Side-chain changes in a minibinder for ribosomal protein uS8

The target is small ribosomal subunit protein uS8.

Target sequence: MSQDIVADALNMMLNAKKAKKEVIKVKRISNVLIEILKIMKRFGAIKKYKIETKEKSIEITLGDFLECKVIKPRFTVEKTEIEKYKRRYLPARNIGVIIISTNQGLMTHEEAYEKGIGGSLISYFY

Starting binder sequence: MSLEEIKVLVYFYRLGAEEMGLDEVLPLFRRLERALNEGRLDEAIEAFEEIIEFYEKRRGEFFASPESLEQLRRMYREVVRRRAQ

The predicted pose of the binder on its target:
Amino acid sequence: MSQDIVADALNMMLNAKKAKKEVIKVKRISNVLIEILKIMKRFGAIKKYKIETKEKSIEITLGDFLECKVIKPRFTVEKTEIEKYKRRYLPARNIGVIIISTNQGLMTHEEAYEKGIGGSLISYFY
Amino acid sequence: MSLEEIKVLVYFYRLGAEEMGLDEVLPLFRRLERALNEGRLDEAIEAFEEIIEFYEKRRGEFFASPESLEQLRRMYREVVRRRAQ
């Protein structure tokens, strides 16, 4: 099947952050990636993004994060399992975000917990 | 929202559909992309309607979030508005 657009983009962002770059351009984008960027922006992990229509690309201004990665393989967890996966992927009890795909859309692990729903683990950042 | 922005967003949706393995909807996205690129708005509207129906039947799945559906509908409404001009 096709390559993993989200995984590739997050790797580019992490590599650029390590190289102390502030802005990157990603040329393979999907609507799923855009949804993830919206959440990351909400937490300050990116400052902004801009769709460049001429180039069919997205310019991402990096923000405050140390790690961002796709969770592979994708699997579904119930509400009661969220705490277990927080400990697996996040560095500390109150630090970091897991992005979960639920029947109500993409949201954070804290939002899914508050709503009492589970979903598929997509990615994390901190 | 401009037609150029719609063309780019539609392309992003097709890539998302490819990423998620939604083989059934891919021909519809390709038809939509061709119609938009060639200025055939009636055909684009028809393709949009079929795509939105596909996503609405799959409401709640990862790729068919409420936000994703609303964006598709917004693009569709804009094309309809422009055809009416």
């Amino acid at each position: 099947m096709s390559q993993d657009i989200v995984a590739d983009a997050l790797n580019m962002m992490l590599n650029a952050k390590k190289a102390k770059k502030e802005v990157i351009k990603v040329k393979r984008i999907s609507n799923v990636l855009i949804e993830i960027l919206k959440i990351m922006k909400r937490f300050g992990a990116i400052k902004k993004y801009k769709i460049e229509t001429k180039e069919k690309s997205i310019e991402i201004t990096l923000g405050d994060f140390l790690e961002c990665k796709v969770i592979k393989p994708r699997f579904t967890v119930e509400k009661t399992e969220i705490e277990k996966y927080k400990r697996r992927y996040l560095p500390a009890r109150n630090i970091g975000v897991i992005i979960i795909s639920t029947n109500q859309g993409l949201m954070t692990h804290e939002e899914a917990y508050e709503k009492g729903i589970g979903g598929s683990l997509i990615s994390y950042f901190y | 929202m401009s037609l150029e922005e719609i063309k780019v967003l539609v392309y992003f949706y097709r890539l998302g559909a490819e990423e998620m393995g939604l083989d059934e909807v891919l021909p519809l996205f390709r038809r939509l992309e061709r119609a938009l690129n060639e200025g055939r708005l009636d055909e684009a509207i028809e393709a949009f309607e079929e795509i939105i129906e596909f996503y609405e039947k799959r409401r709640g799945e990862f790729f068919a979030s409420p936000e994703s559906l609303e964006q598709l509908r917004r693009m569709y409404r804009e094309v309809v508005r422009r055809r009416a001009q």

All structures and binding effects here are model predictions, so experiments might show something different.

The first design applies M20I/E67D to the starting binder, our initial reference. M20, in helix 1, grazes target R74, while E67, in helix 4, sits near the like charge of target E35. Once these changes are made, the predicted interaction is about as strong as before. I20 finds no steady partner, and D67 still faces target E35, so the shorter acid probably leaves the repulsion unresolved. The reference stays.

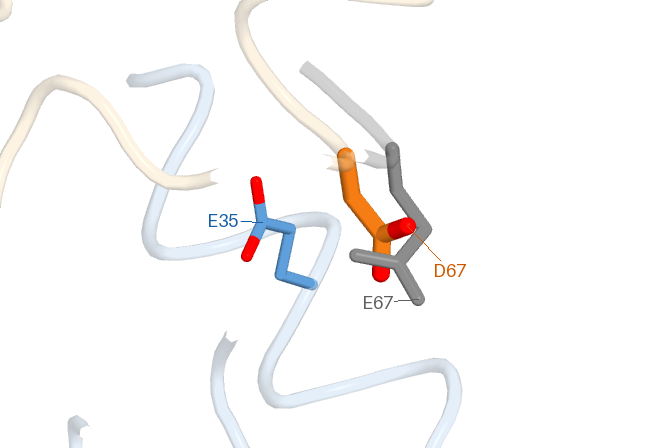
E67D beside target E35, with the old side chain gray, the new one orange and target residues blue. The close-ups each come from a single predicted structure, whose polar contacts are dashed; the description keeps to bonds found in a majority of the models.

Next comes V8Y/F12Y, both in helix 1. V8 rests against target T53 and K56, and F12 lies on target I29, S30, I34 and I51. The expected effect on affinity is detrimental. The variant cannot be placed reliably on the target, so its contacts are unknown. Tyrosine may be too bulky at position 8, or its hydroxyl unwelcome among the isoleucines facing position 12.

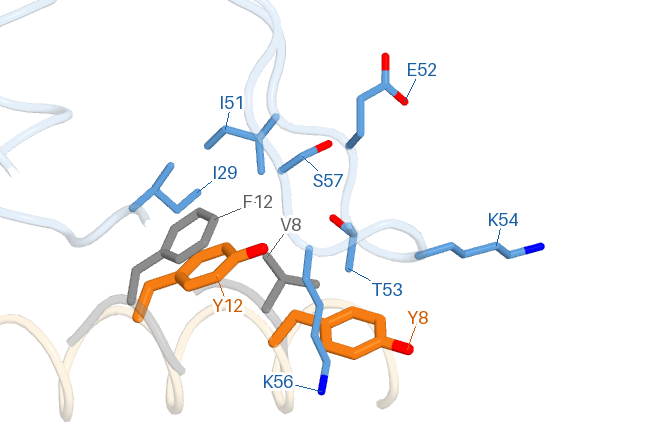
V8Y/F12Y with target I29, I51, T53 and K56.

M20W/G60Q alters two peripheral residues: M20 near target R74, and loop residue G60, which brushes target T102 and N103. Predicted affinity is diminished versus the reference, and no dependable binding arrangement emerges. Such light contacts explain little, though tryptophan might crowd the interface or the loop might need glycine's flexibility.

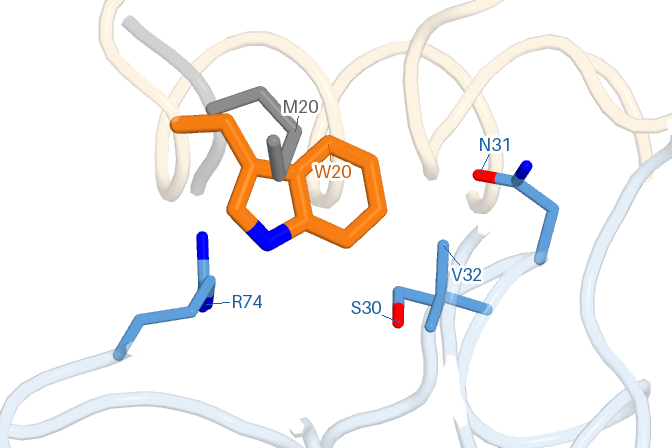
M20W with target S30, N31, V32 and R74.

L15K/F62D puts charges at two hydrophobic positions. L15 in helix 1 touches target I5, and F62 in the loop covers target V32, S101, L106 and I122. This variant is one to drop, as it is predicted to bind worse. Its placement is uncertain, but stripping water from either charge to set it against a nonpolar surface would probably be costly.

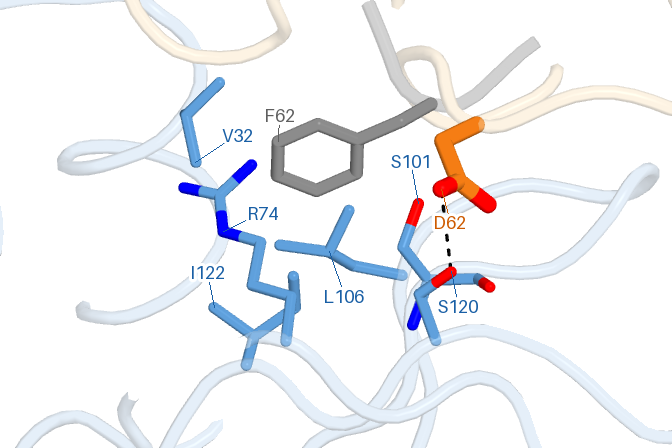
F62D with target V32, S101, L106 and I122.

Y13M/F62Y adds a hydroxyl to that loop phenylalanine and replaces Y13, which leans from helix 1 onto target N31. The variant is computed to be about as good a binder as the reference. The binder shifts: M13 still meets target N31, while Y62 trades the hydrophobic contacts for a backbone hydrogen bond to target S101. Binder M20 now reaches target V32, perhaps compensating. Neither change is kept.

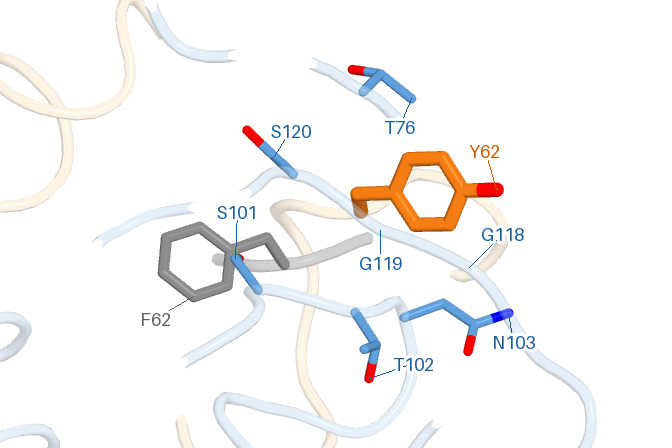
F62Y near target S101, T102 and N103, with the old binder laid onto the new pose.

Y11F/F62L removes the hydroxyl from Y11, which lies in helix 1 against target K56, and shrinks the loop residue over target V32, S101, L106 and I122. Once the pair is in place, the modelled interaction is greatly strengthened. F11 stays on target K56, L62 sits on target V32 and I122, and binder F63 gains a backbone hydrogen bond to target N31. Leucine may let the loop settle better while keeping it hydrophobic, though the two changes cannot be credited separately. This design becomes the reference.

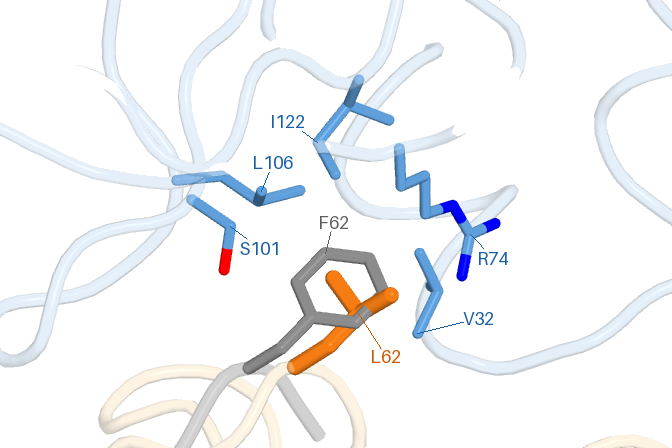
F62L with target V32, S101, L106 and I122.

Y13F/M20E follows. Y13 touches target N31, and M20 has no lasting contact in this reference. The predicted effect on affinity is beneficial. F13 holds the same contact without a hydroxyl, and E20 forms a salt bridge with target R74. That charge pair is a plausible source of the gain, although F13 may contribute. Both changes are carried forward into the new reference.

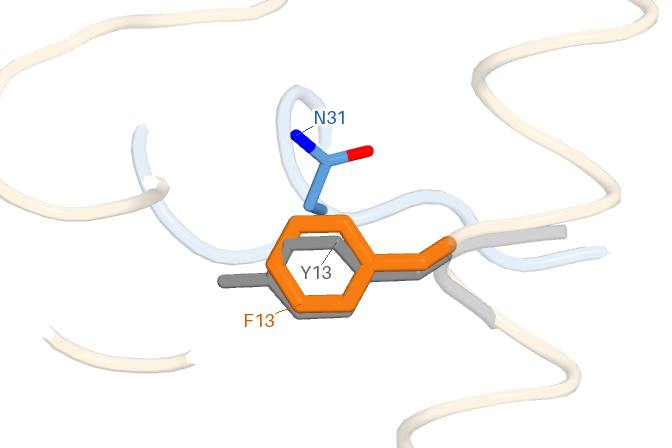
Y13F beside target N31.

F12E/F13Y restores the tyrosine facing target N31 and puts an acid in place of F12, which now contacts target I29, I34, I51 and K56. Computed affinity is sharply diminished versus the reference, and there is no trustworthy bound structure. Earlier designs accommodated Y13, so suspicion falls mainly on placing a charge among the target's isoleucines.

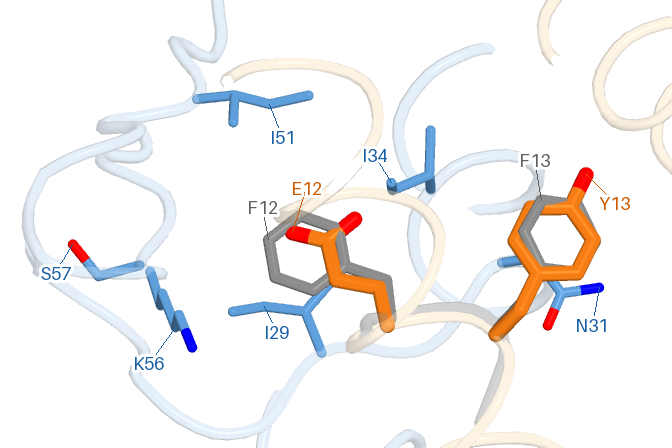
F12E/F13Y laid onto the earlier design's pose, with target I29, N31, I34 and I51.

F13Y/S68E pairs the same reversion with a change in helix 4. F13 rests on target N31, and S68 hydrogen-bonds to target N31 and E35. The variant is dropped, being expected to bind far worse. Its contacts cannot be read with confidence. Glutamate would lose serine's hydrogen-bond donor and bring a negative charge toward target E35, though the tyrosine may share the blame.

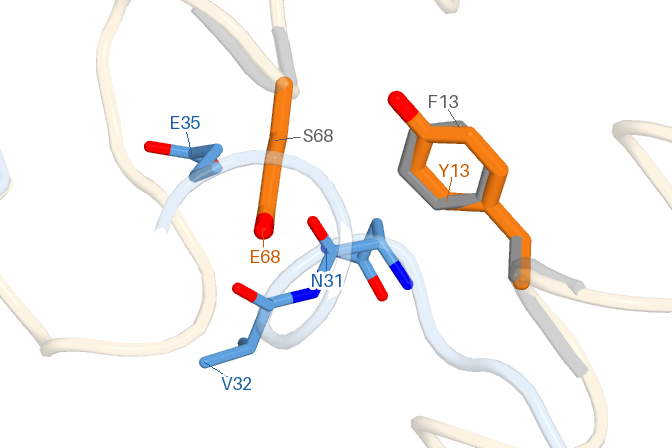
F13Y/S68E laid onto the earlier design's pose, with target N31, V32 and E35.

V8E/S68E replaces that hydrogen-bonding serine again, along with the valine on target T53 and K56. This variant is predicted to be a much worse binder than the reference, with no well-defined position on the target. Any attraction between E8 and target K56 is apparently insufficient. Both designs containing S68E fare badly, which suggests the serine matters, but neither tests it alone.

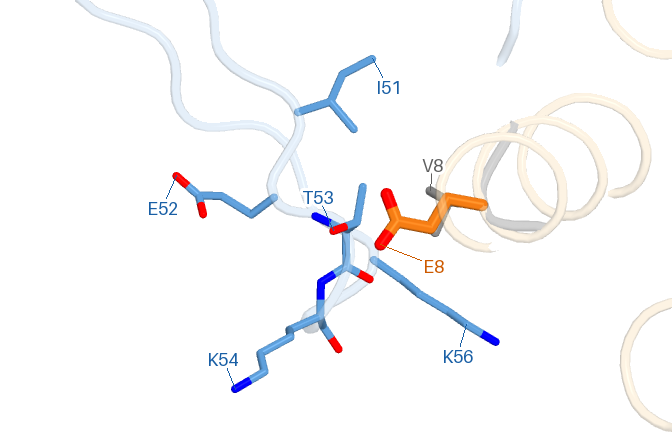
V8E laid onto the earlier design's pose, with target E52, T53 and K56.

F12S/E67K removes the ring that contacts target I29, I34, I51 and K56, and reverses the charge of E67, which lies against target E35. With these changes, the predicted interaction is severely undermined. S12 reaches only target I29 and S30, and K67 merely skims target E35 without a salt bridge. Lost hydrophobic burial probably outweighs any relief of charge repulsion.

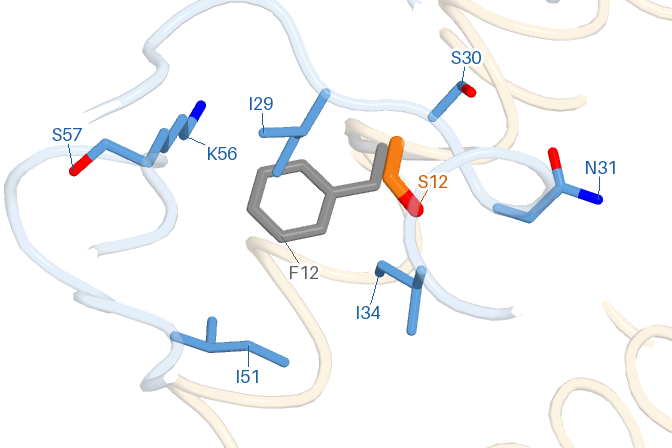
F12S with target I29, S30, I34, I51 and K56.

L15M/R74E changes L15, now in only faint contact with target I5, R28 and I29, and the binder's own R74, a helix 4 residue with no steady target partner. The computed effect on affinity is beneficial. M15 only brushes target I5 and I29, and binder E74 has no steady partner either, so the contacts do not explain the gain. Both changes join the reference.

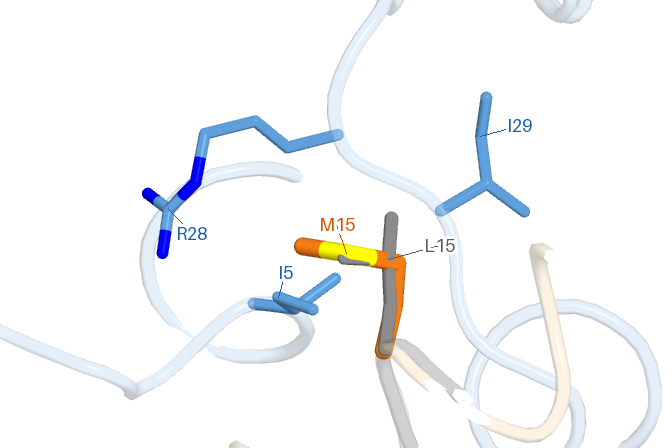
L15M with target I5, R28 and I29.

F11D/F13S exchanges the helix 1 rings lying on target K56 and N31 for small polar side chains. Predicted affinity falls far below that of the reference. D11 and S13 hardly reach those partners, and binder F63 loses its backbone hydrogen bond to target N31. Even polar residues offer surfaces a ring can cover, and a short acid seems a poor substitute for that coverage beside the target's lysine.

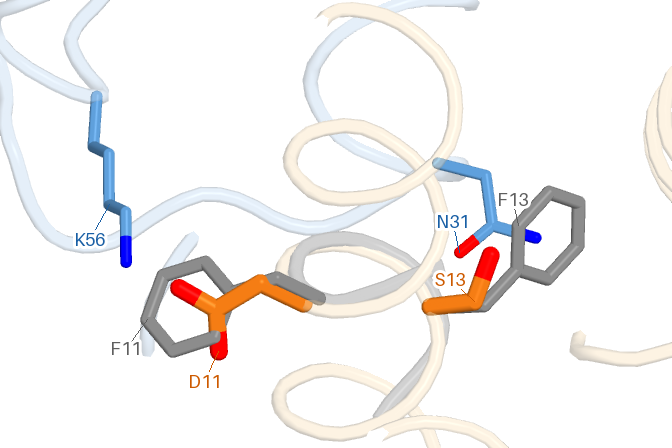
F11D/F13S with target N31 and K56.

L62V/F63I places beta-branched residues in the loop. L62 contacts target V32, L106 and I122, and F63 makes the backbone hydrogen bond to target N31. The variant is set aside, since it is modelled to bind worse. V62 touches target V32 and S101 but loses L106 and I122, and I63 lacks the hydrogen bond. Valine may be too short, and branching near the backbone may reshape the loop.

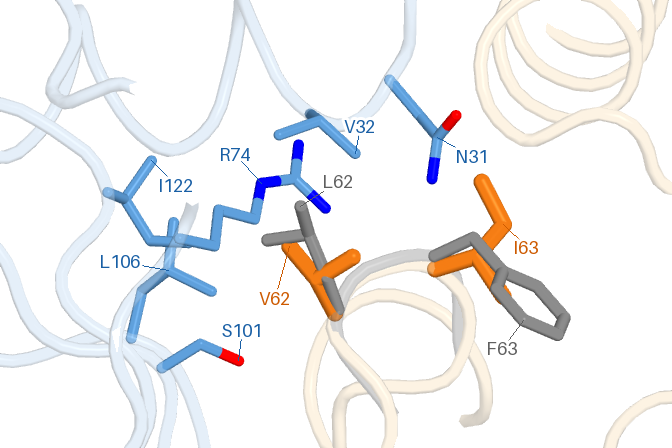
L62V/F63I with target N31, V32, S101, L106 and I122.

V8N/G60H changes the valine against target T53 and K56, and the loop glycine that skirts target S101, T102 and N103. The variant is expected to be a far worse binder than the reference. No reliable complex is obtained, so the cause is open: asparagine may forfeit a nonpolar contact, or histidine may strain or crowd the loop.

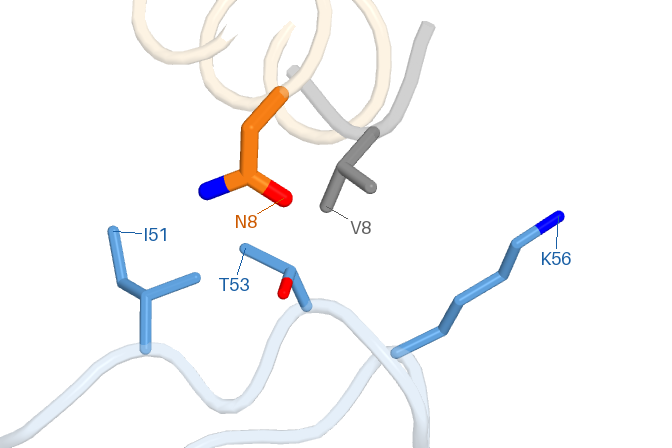
V8N with target I51, T53 and K56.

V8R/E20L replaces that same valine and the glutamate paired with target R74. Once both changes are made, the computed interaction is greatly weakened, and the binder's placement is uncertain. Leucine cannot form the salt bridge, and arginine would bring bulk and positive charge beside target K56. Either could contribute, and the reference stands.

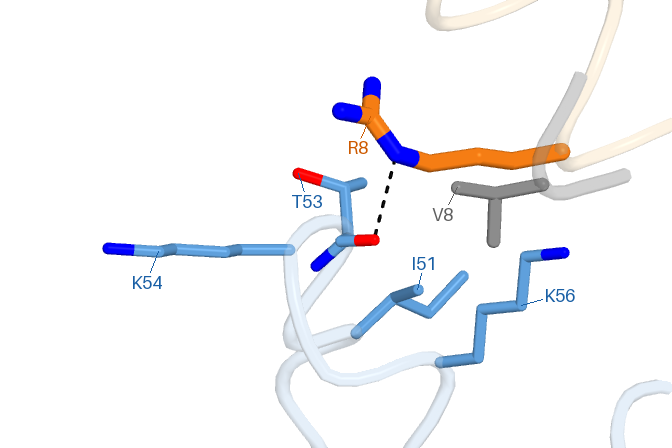
V8R with target I51, T53, K54 and K56.

The best design overall carries Y11F/Y13F/L15M/M20E/F62L/R74E. It is predicted to bind far better than the start, and its interface is modelled with confidence.

Final binder sequence: MSLEEIKVLVFFFRMGAEEEGLDEVLPLFRRLERALNEGRLDEAIEAFEEIIEFYEKRRGELFASPESLEQLREMYREVVRRRAQ

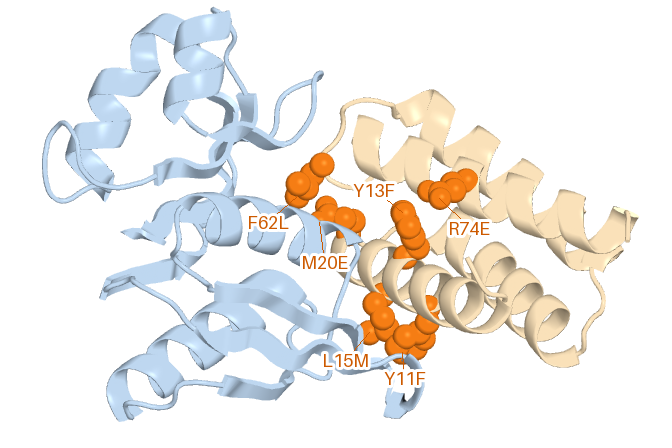
The whole final complex, with the target pale blue, the binder pale orange and side chains that differ from the start as orange spheres.

The predictions favor a binder that covers two hydrophobic patches on this target. In helix 1, phenylalanine at position 12 suits target I29, I34 and I51. It is flanked by a compact valine at 8, against target T53 and K56, and by rings at 11 and 13, over target K56 and N31. In the loop, leucine at 62 suits target V32, L106 and I122.

Around these patches, the favored polar contacts are glutamate at 20 paired with target R74, serine at 68 bonded to target N31 and E35, and the backbone hydrogen bond between binder F63 and target N31. Binder E19, S65 and P66 also touch the target but were never varied, while binder M15 and E74 are favored as a pair for unclear reasons.

The predictions argue against polar or charged replacements at binder positions 8 and 12, small polar residues at 11 and 13, aspartate at 62, beta-branching at 62 and 63, glutamate at 68, and glutamine or histidine in place of glycine 60. Because every design changes two residues together, each preference for a single position remains an inference.